Side-chain changes in a nanobody against a DUF3764 domain-containing protein

The starting design was a 122-residue nanobody set against the helices and strands of a DUF3764 domain-containing protein from Pseudomonadota. All structures and binding effects here were computed, and no binder was made or tested. Numbering is sequential along each chain.

Target: MKLIMNFEVSKGYETWKKAFLANEPMRQRHNINLLAYGHADDNENNVYSVIEIPAMEVMQDMLKDPDMVTLRENAGVILETQSMIKLVE

Starting design: QVQLVETGGGLVQAGGSLRLSCAASGNIYSIHNMGWYRQAPGKQRELVAAIISDIFTLYADSVQGRFTISRDNAKNAVYLQMNSLTPEDTAVYFCNALVRLPSDPNKKYVYWGQGTQVTVSS

Predicted starting complex, target first:
């Protein structure tokens, strides 16, 4: 299934991007395929990514993973701004 | 304007239970997230529980198994059932919501309540 992720970042887009791109081993561990990423044209702190996952449970497990909690804090992800849209093809 | 109002806080003895309620009111197009955060004196505000995009429920490790978050979408409300309370749960509890407004349905805005005090005595 494919998800659109959206959130704001507090430490700048480049800080998030560096942490996000370095996170490929964690994505592979959870069977997450990165399809696209970037920020809104009019707001570099408004970040989007498109991912593919085998089941919704993978997102719950990844969100609880202590390494992912640390990664989000270091990348500056503002948790209360995070949203997800499940795509239906 | 959107307003969030928390209720249900108060004084309770250790081992007791409380139920917090929060309702969002105002000119709302949609609500994506609702959640509970808390702040104890001298500490940073921390996540307690959240329902994200009606898909995921998150809990802080310190409350897992003791607290239950639930949402009533028809009432634009979120609830926190708090069981087996300890003095370490003493804090101001804040409700929040991630919303879209009718005037700008393509943007999301975070709103916070004023907070409700929870005090757990030993």
């Amino acid at each position: 299934m494919k998800l659109i992720m959206n959130f704001e970042v507090s430490k700048g887009y480049e800080t998030w991007k560096k942490a996000f791109l370095a996170n490929e081993p964690m994505r592979q561990r959870h069977n997450i395929n990165l399809l696209a990423y970037g920020h809104a044209d009019d707001n570099e702190n408004n970040v989007y990514s498109v991912i593919e996952i085998p089941a919704m449970e993978v997102m719950q497990d990844m969100l609880k993973d202590p390494d992912m909690v640390t990664l989000r804090e270091n990348a500056g992800v503002i948790l209360e701004t995070q949203s997800m849209i499940k795509l239906v093809e | 304007q959107v307003q969030l109002v928390e209720t249900g806080g108060g004084l309770v003895q250790a081992g007791g239970s409380l139920r917090l309620s929060c309702a969002a009111s105002g000119n709302i197009y949609s609500i994506h997230n609702m959640g509970w955060y808390r702040q104890a004196p001298g500490k940073q505000r921390e996540l307690v529980a959240a329902i994200i995009s009606d898909i995921f429920t998150l809990y802080a490790d310190s409350v897992q198994g003791r607290f239950t978050i639930s949402r009533d979408n028809a009432k634009n409300a979120v609830y926190l059932q708090m069981n087996s309370l300890t003095p370490e749960d003493t804090a101001v509890y804040f409700c929040n919501a991630l919303v879209r407004l009718p005037s700008d349905p393509n943007k999301k805005y975070v709103y916070w309540g004023q907070g409700t005090q929870v005090t757990v005595s030993s």

In CDR2, Phe56 lay against the target's Met56, Met59, Gln60, Leu63 and Met84, while Ser53 hydrogen-bonded to the backbone of target Met84. Asn33 in CDR1 bonded to the backbone of target Gln82. In CDR3, Leu98 and Val110 covered target Thr81, and Lys108 bonded to target Asn6. Framework Leu47 and Trp112 rested on target Leu79 and Glu80, respectively. Each round was compared with the baseline, the best design up to that point.

V110I reduced predicted binding. Val110 had touched target Glu80 and Thr81, whereas isoleucine kept only Glu80. The extra methyl group may have fitted poorly against these helical residues.

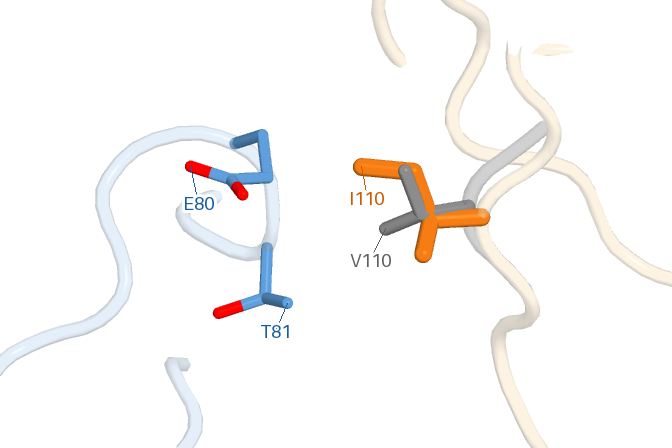
V110I beside target Glu80 and Thr81, with the old side chain gray, the new one orange and target residues blue. Throughout, dashed lines are the polar contacts of just the one model drawn; the discussion ignores those that don't recur across predictions.

I55L left predicted binding unchanged and was not kept. Ile55 in CDR2 had packed against target Met56, while leucine only grazed target Met84. Binder Val110 also lost target Thr81, so neither lost contact appeared essential.

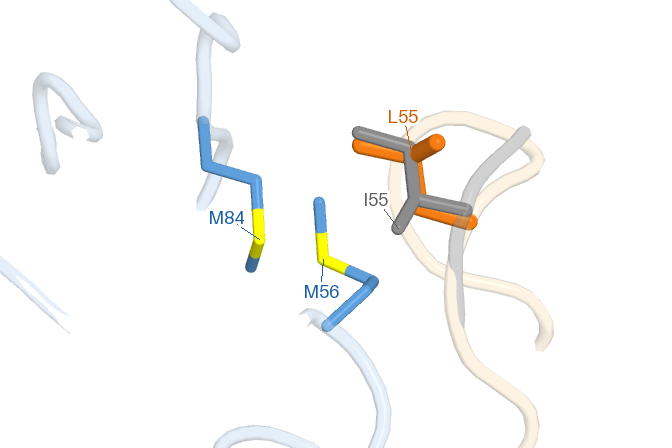
I55L with target Met56 and Met84.

N33K/L98R came out far behind in the prediction, and the complex could not be modelled with confidence. Two long, positive side chains replaced the binder's contacts with target Gln82 and Thr81. Crowding or buried charge could have been responsible, but neither change was tested alone.

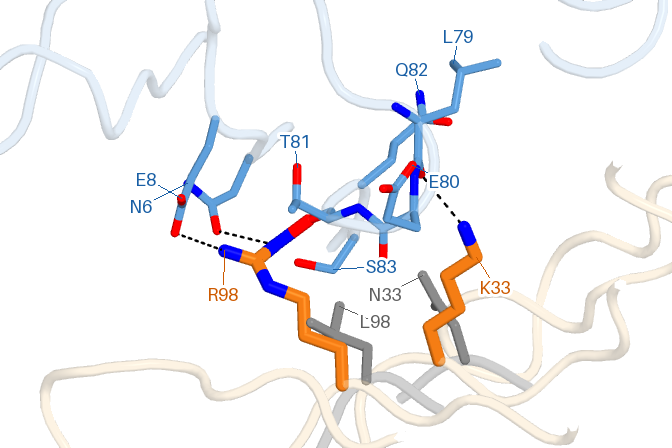
N33K/L98R near target Asn6, Glu8 and Leu79 through Ser83.

With N33S/N96K, predicted binding was much weaker, again without a reliable placement. Serine shortened the side chain that had bonded to target Gln82, and lysine replaced a CDR3 asparagine that only brushed target Glu80. Any attraction between lysine and glutamate evidently did not rescue the pair.

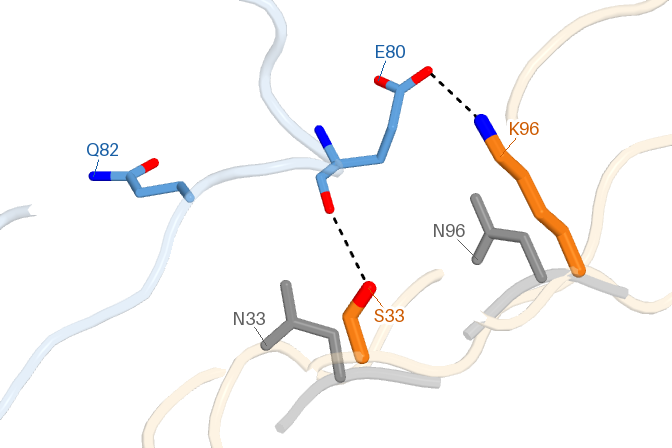
N33S/N96K with target Glu80 and Gln82.

T57P made no appreciable difference to predicted binding. The backbone of binder Thr57 had hydrogen-bonded to target Gln60, which proline, lacking an amide hydrogen, scarcely contacted. Binder Ile55 gained target Met84 as other packing was lost, possibly offsetting the cost. The baseline stayed.

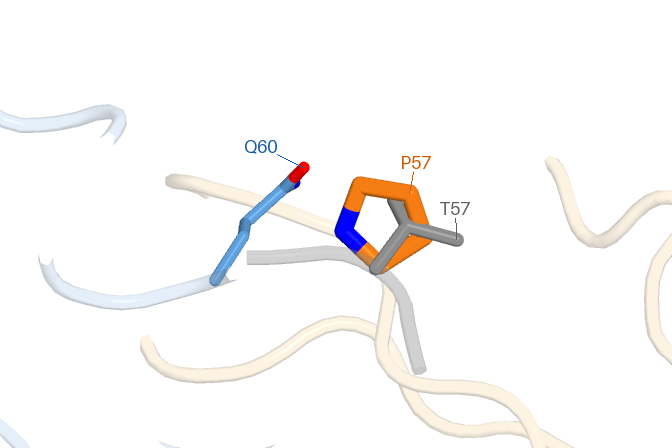
T57P beside target Gln60.

The F56H variant was expected to be a weaker binder, and its position on the target was uncertain. Phenylalanine had covered a largely nonpolar patch formed by the target's methionines and Leu63. The more polar histidine ring was probably a poor match for that surface.

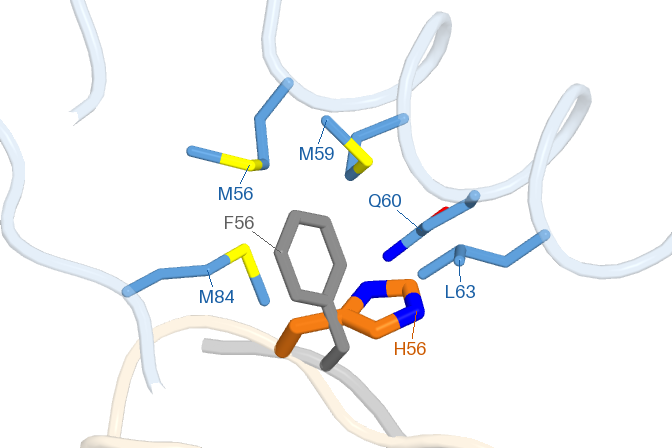
F56H among target Met56, Met59, Gln60, Leu63 and Met84.

S53Y/L58V came out level in the prediction and was set aside. Tyrosine gave up serine's bond to the target Met84 backbone but spread over target Met5, Met59, Leu63 and Gln82 through Met84, bonding to Gln82. Binder Val58 packed on target Leu63, which leucine had only skimmed. Contacts formed at target Leu79 and Glu80, but binder residues 55 to 57 each lost one, suggesting a trade with no net gain.

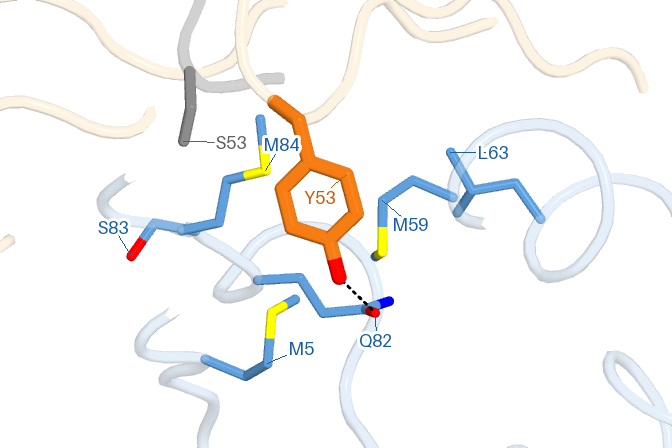
S53Y with target Met5, Met59, Leu63, Gln82, Ser83 and Met84.

S53D/F56I improved predicted binding and became the baseline. Aspartate kept the bond to the target Met84 backbone and added packing on target Ser83. Isoleucine reached the same patch as phenylalanine, and binder Ile55 gained target Met84. A carboxylate is a good acceptor for a strand's backbone amide, although this round could not separate the two changes.

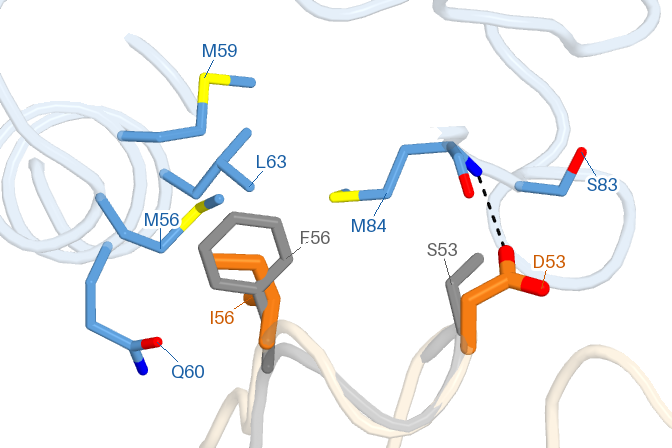
S53D/F56I with target Met56, Met59, Gln60, Leu63, Ser83 and Met84.

After I56L, predicted binding was about the same, so isoleucine stayed. Leucine lost target Met56 and Gln60 but held Met59, Leu63 and Met84, which may be the more important part of the patch.

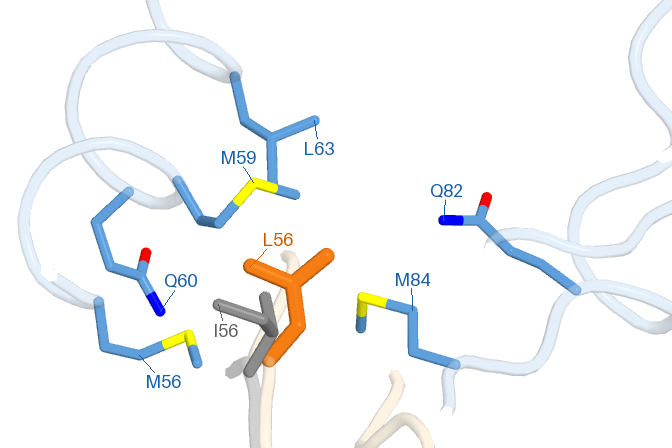
I56L among target Met56, Met59, Gln60, Leu63, Gln82 and Met84.

T57V/L98Q also left predicted binding unchanged and was not adopted. Valine preserved the main-chain bond to target Gln60, which needed no side-chain hydroxyl. Glutamine still packed on target Thr81, as leucine had, and added a bond to its backbone. A neutral polar residue thus seemed tolerable at binder position 98.

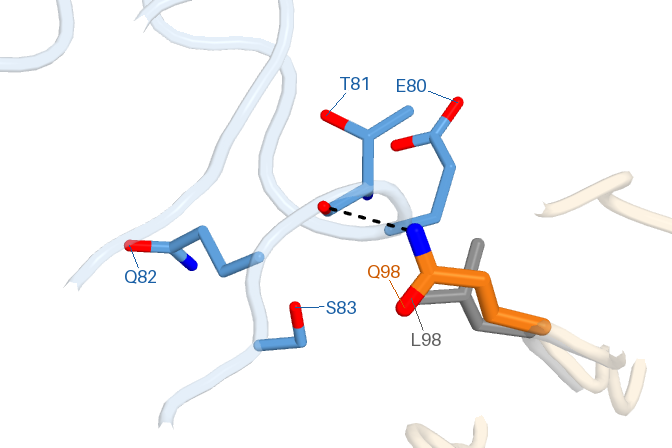
L98Q beside target Glu80 through Ser83.

I56V tied with the baseline in the prediction and did not replace it. Valine lost only target Met56, so a smaller nonpolar side chain apparently still covered enough of the patch.

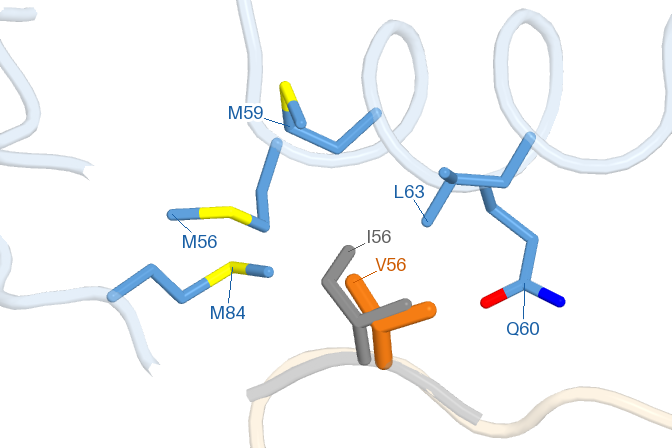
I56V among target Met56, Met59, Gln60, Leu63 and Met84.

Predicted binding was weaker with D53F. The ring reached target Met5, Met59, Leu63 and Gln82 but could not make aspartate's bond to the Met84 backbone. Binder Ile55 and Ile56 both lost target Met56, and Ile55 lost Met84 too. As with tyrosine, bulk here seemed to gain contacts at its neighbours' expense.

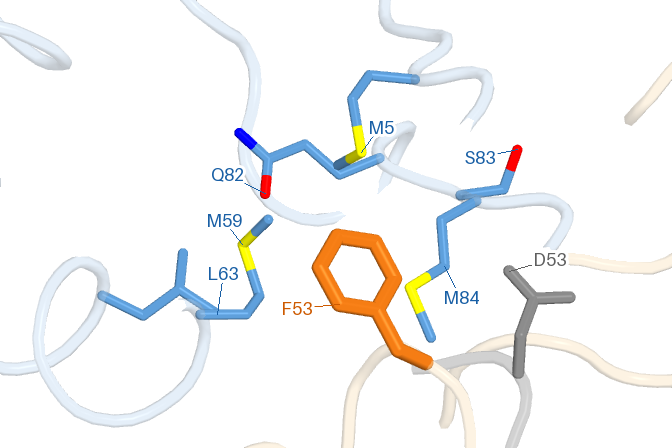
D53F with target Met5, Met59, Leu63, Gln82, Ser83 and Met84.

L58E came out ahead in the prediction and was carried forward alongside S53D/F56I. Glutamate retained leucine's packing on target Leu63 and formed a salt bridge with target Arg72. The site appeared to suit a side chain with a nonpolar stem and a negative tip. Binder Val110 lost target Thr81 even so, which meant that this loss alone did not explain the V110I result.

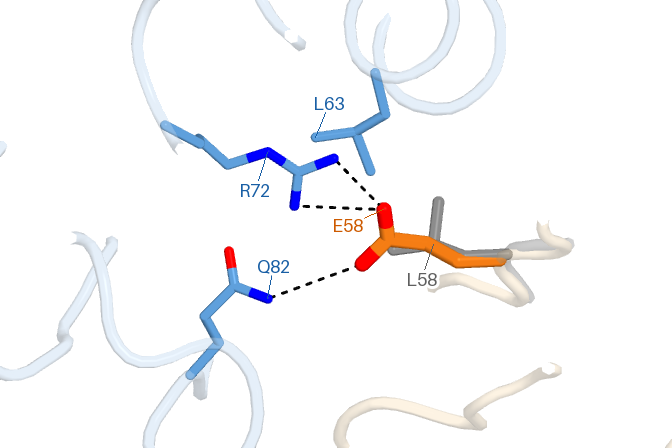
L58E with target Leu63, Arg72 and Gln82.

T57M/K108L greatly reduced predicted binding. Binder Lys108 had been hydrogen-bonded to target Asn6 and Ser83, and leucine hardly reached either. Met57 regained the backbone bond to target Gln60, which had lapsed in the baseline. A nonpolar group beside polar strand residues may have been costly, but the methionine could also have contributed.

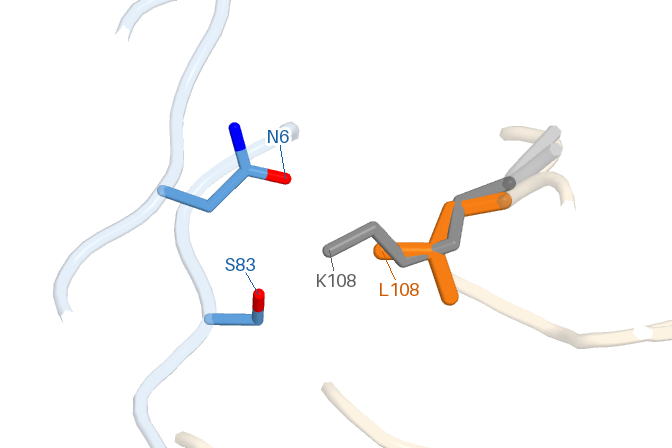
K108L near target Asn6 and Ser83.

For N96T/K108N, predicted binding was essentially unchanged, and the baseline stood. Thr96 remained as marginal to target Glu80 as asparagine had been. Asn108 lost the lysine's bonds to target Asn6 and Ser83, while binder Asn33 gained one to the target Leu79 backbone. Losing the lysine's bonds was therefore unlikely to be the whole explanation for the previous round.

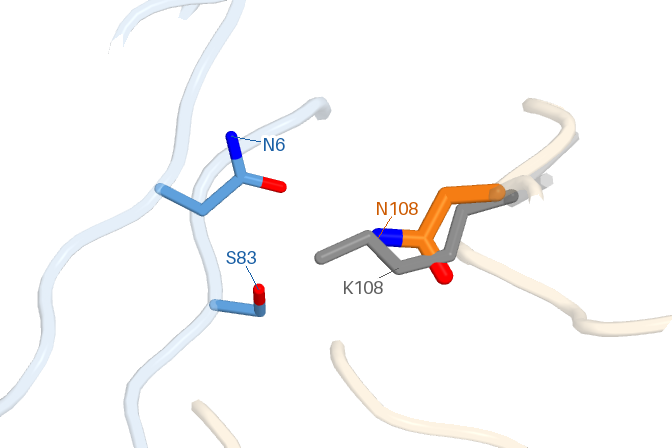
K108N near target Asn6 and Ser83.

The L98V variant was expected to be a much weaker binder. Leucine had packed against target Thr81, whereas the shorter valine made only glancing contact with Glu80, Thr81 and Gln82. Since glutamine had been tolerated, reach probably mattered more here than hydrophobicity.

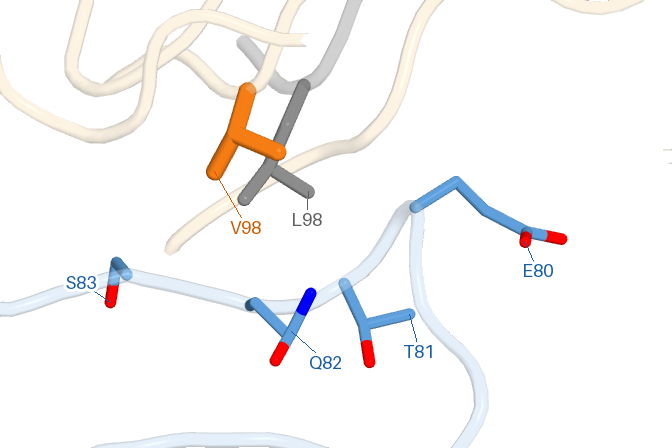
L98V beside target Glu80 through Ser83.

N33Y fell behind in the prediction. Tyrosine exchanged the bond to the target Gln82 backbone for packing on target Leu79 and Glu80. Despite new packing elsewhere, framework Tyr37 lost its bond to the Glu80 backbone and framework Leu47 lost Leu79, suggesting that the ring displaced useful contacts.

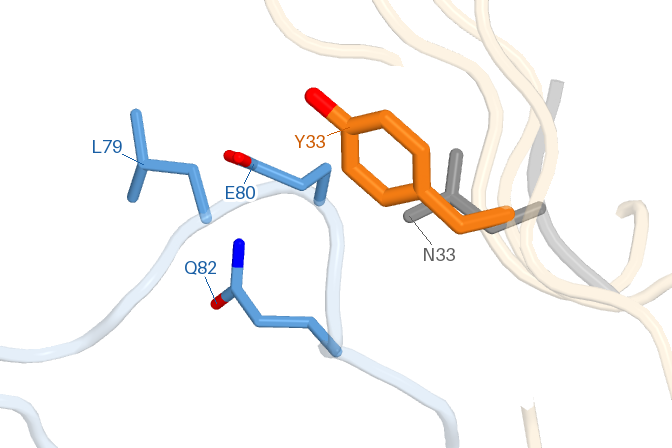
N33Y with target Leu79, Glu80 and Gln82.

With I56F, predicted binding was stronger, and the variant became the baseline. In the Glu58 background, isoleucine had touched only target Met59, Gln60 and Met84. The restored ring added target Met56 and Leu63, probably filling the patch more completely, and binder Val110 regained target Thr81. This pointed to Asp53 as the likelier source of the earlier S53D/F56I gain.

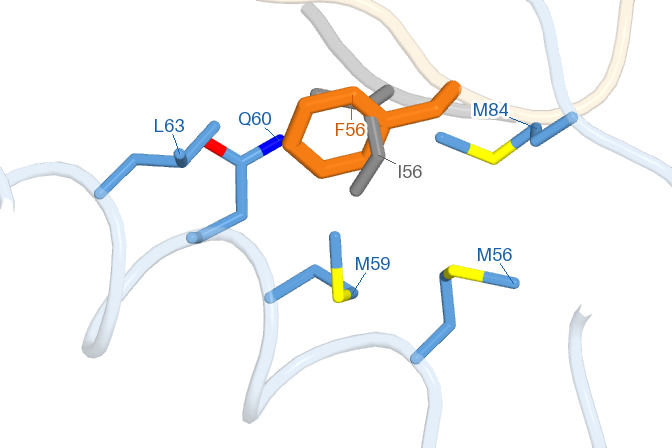
I56F among target Met56, Met59, Gln60, Leu63 and Met84.

F56G reduced predicted binding and was discarded. Without a side chain, the position lost nearly all contact with the nonpolar patch. New hydrogen bonds from binder residues 33, 55 and 58 to target Leu79, Gln60 and Gln82, respectively, apparently did not compensate.

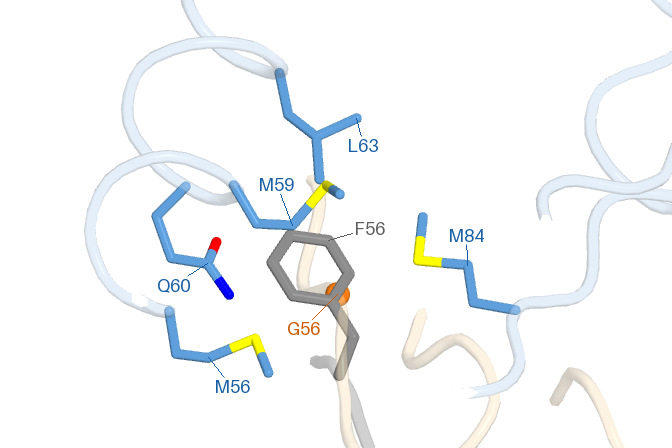
F56G among target Met56, Met59, Gln60, Leu63 and Met84.

The best design overall came from the I56F round and differed from the start only by S53D/L58E. Its predicted binding was far stronger than that of the starting design, and its interface was modelled with confidence. That interface also included binder Ile52 against target Gln82 through Met84, and a salt bridge from framework Asp61 to target Lys64.

Final design: QVQLVETGGGLVQAGGSLRLSCAASGNIYSIHNMGWYRQAPGKQRELVAAIIDDIFTEYADSVQGRFTISRDNAKNAVYLQMNSLTPEDTAVYFCNALVRLPSDPNKKYVYWGQGTQVTVSS

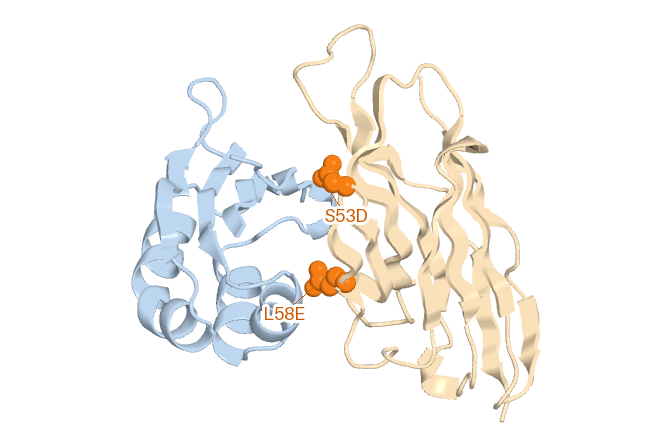
The final complex, with the target pale blue, the binder pale orange and the S53D/L58E side chains as orange spheres.

The predictions favored a binder that covered the target's patch of Met56, Met59, Leu63 and Met84 with a nonpolar residue at position 56, preferably phenylalanine. Beside it, they favored a compact hydrogen-bond acceptor at 53, such as aspartate, for the Met84 backbone, and glutamate at 58 to pair with target Arg72. Along target Leu79 through Gln82, they favored keeping binder Asn33 and Val110, with a neutral side chain at 98 long enough to reach Thr81. Binder positions 55 and 57 allowed some variation, and 108 appeared safest when polar. The predictions argued against histidine or glycine at 56, valine at 98, isoleucine at 110, phenylalanine at 53 and tyrosine at 33, and against the combinations that placed new positive charges at 33, 96 or 98.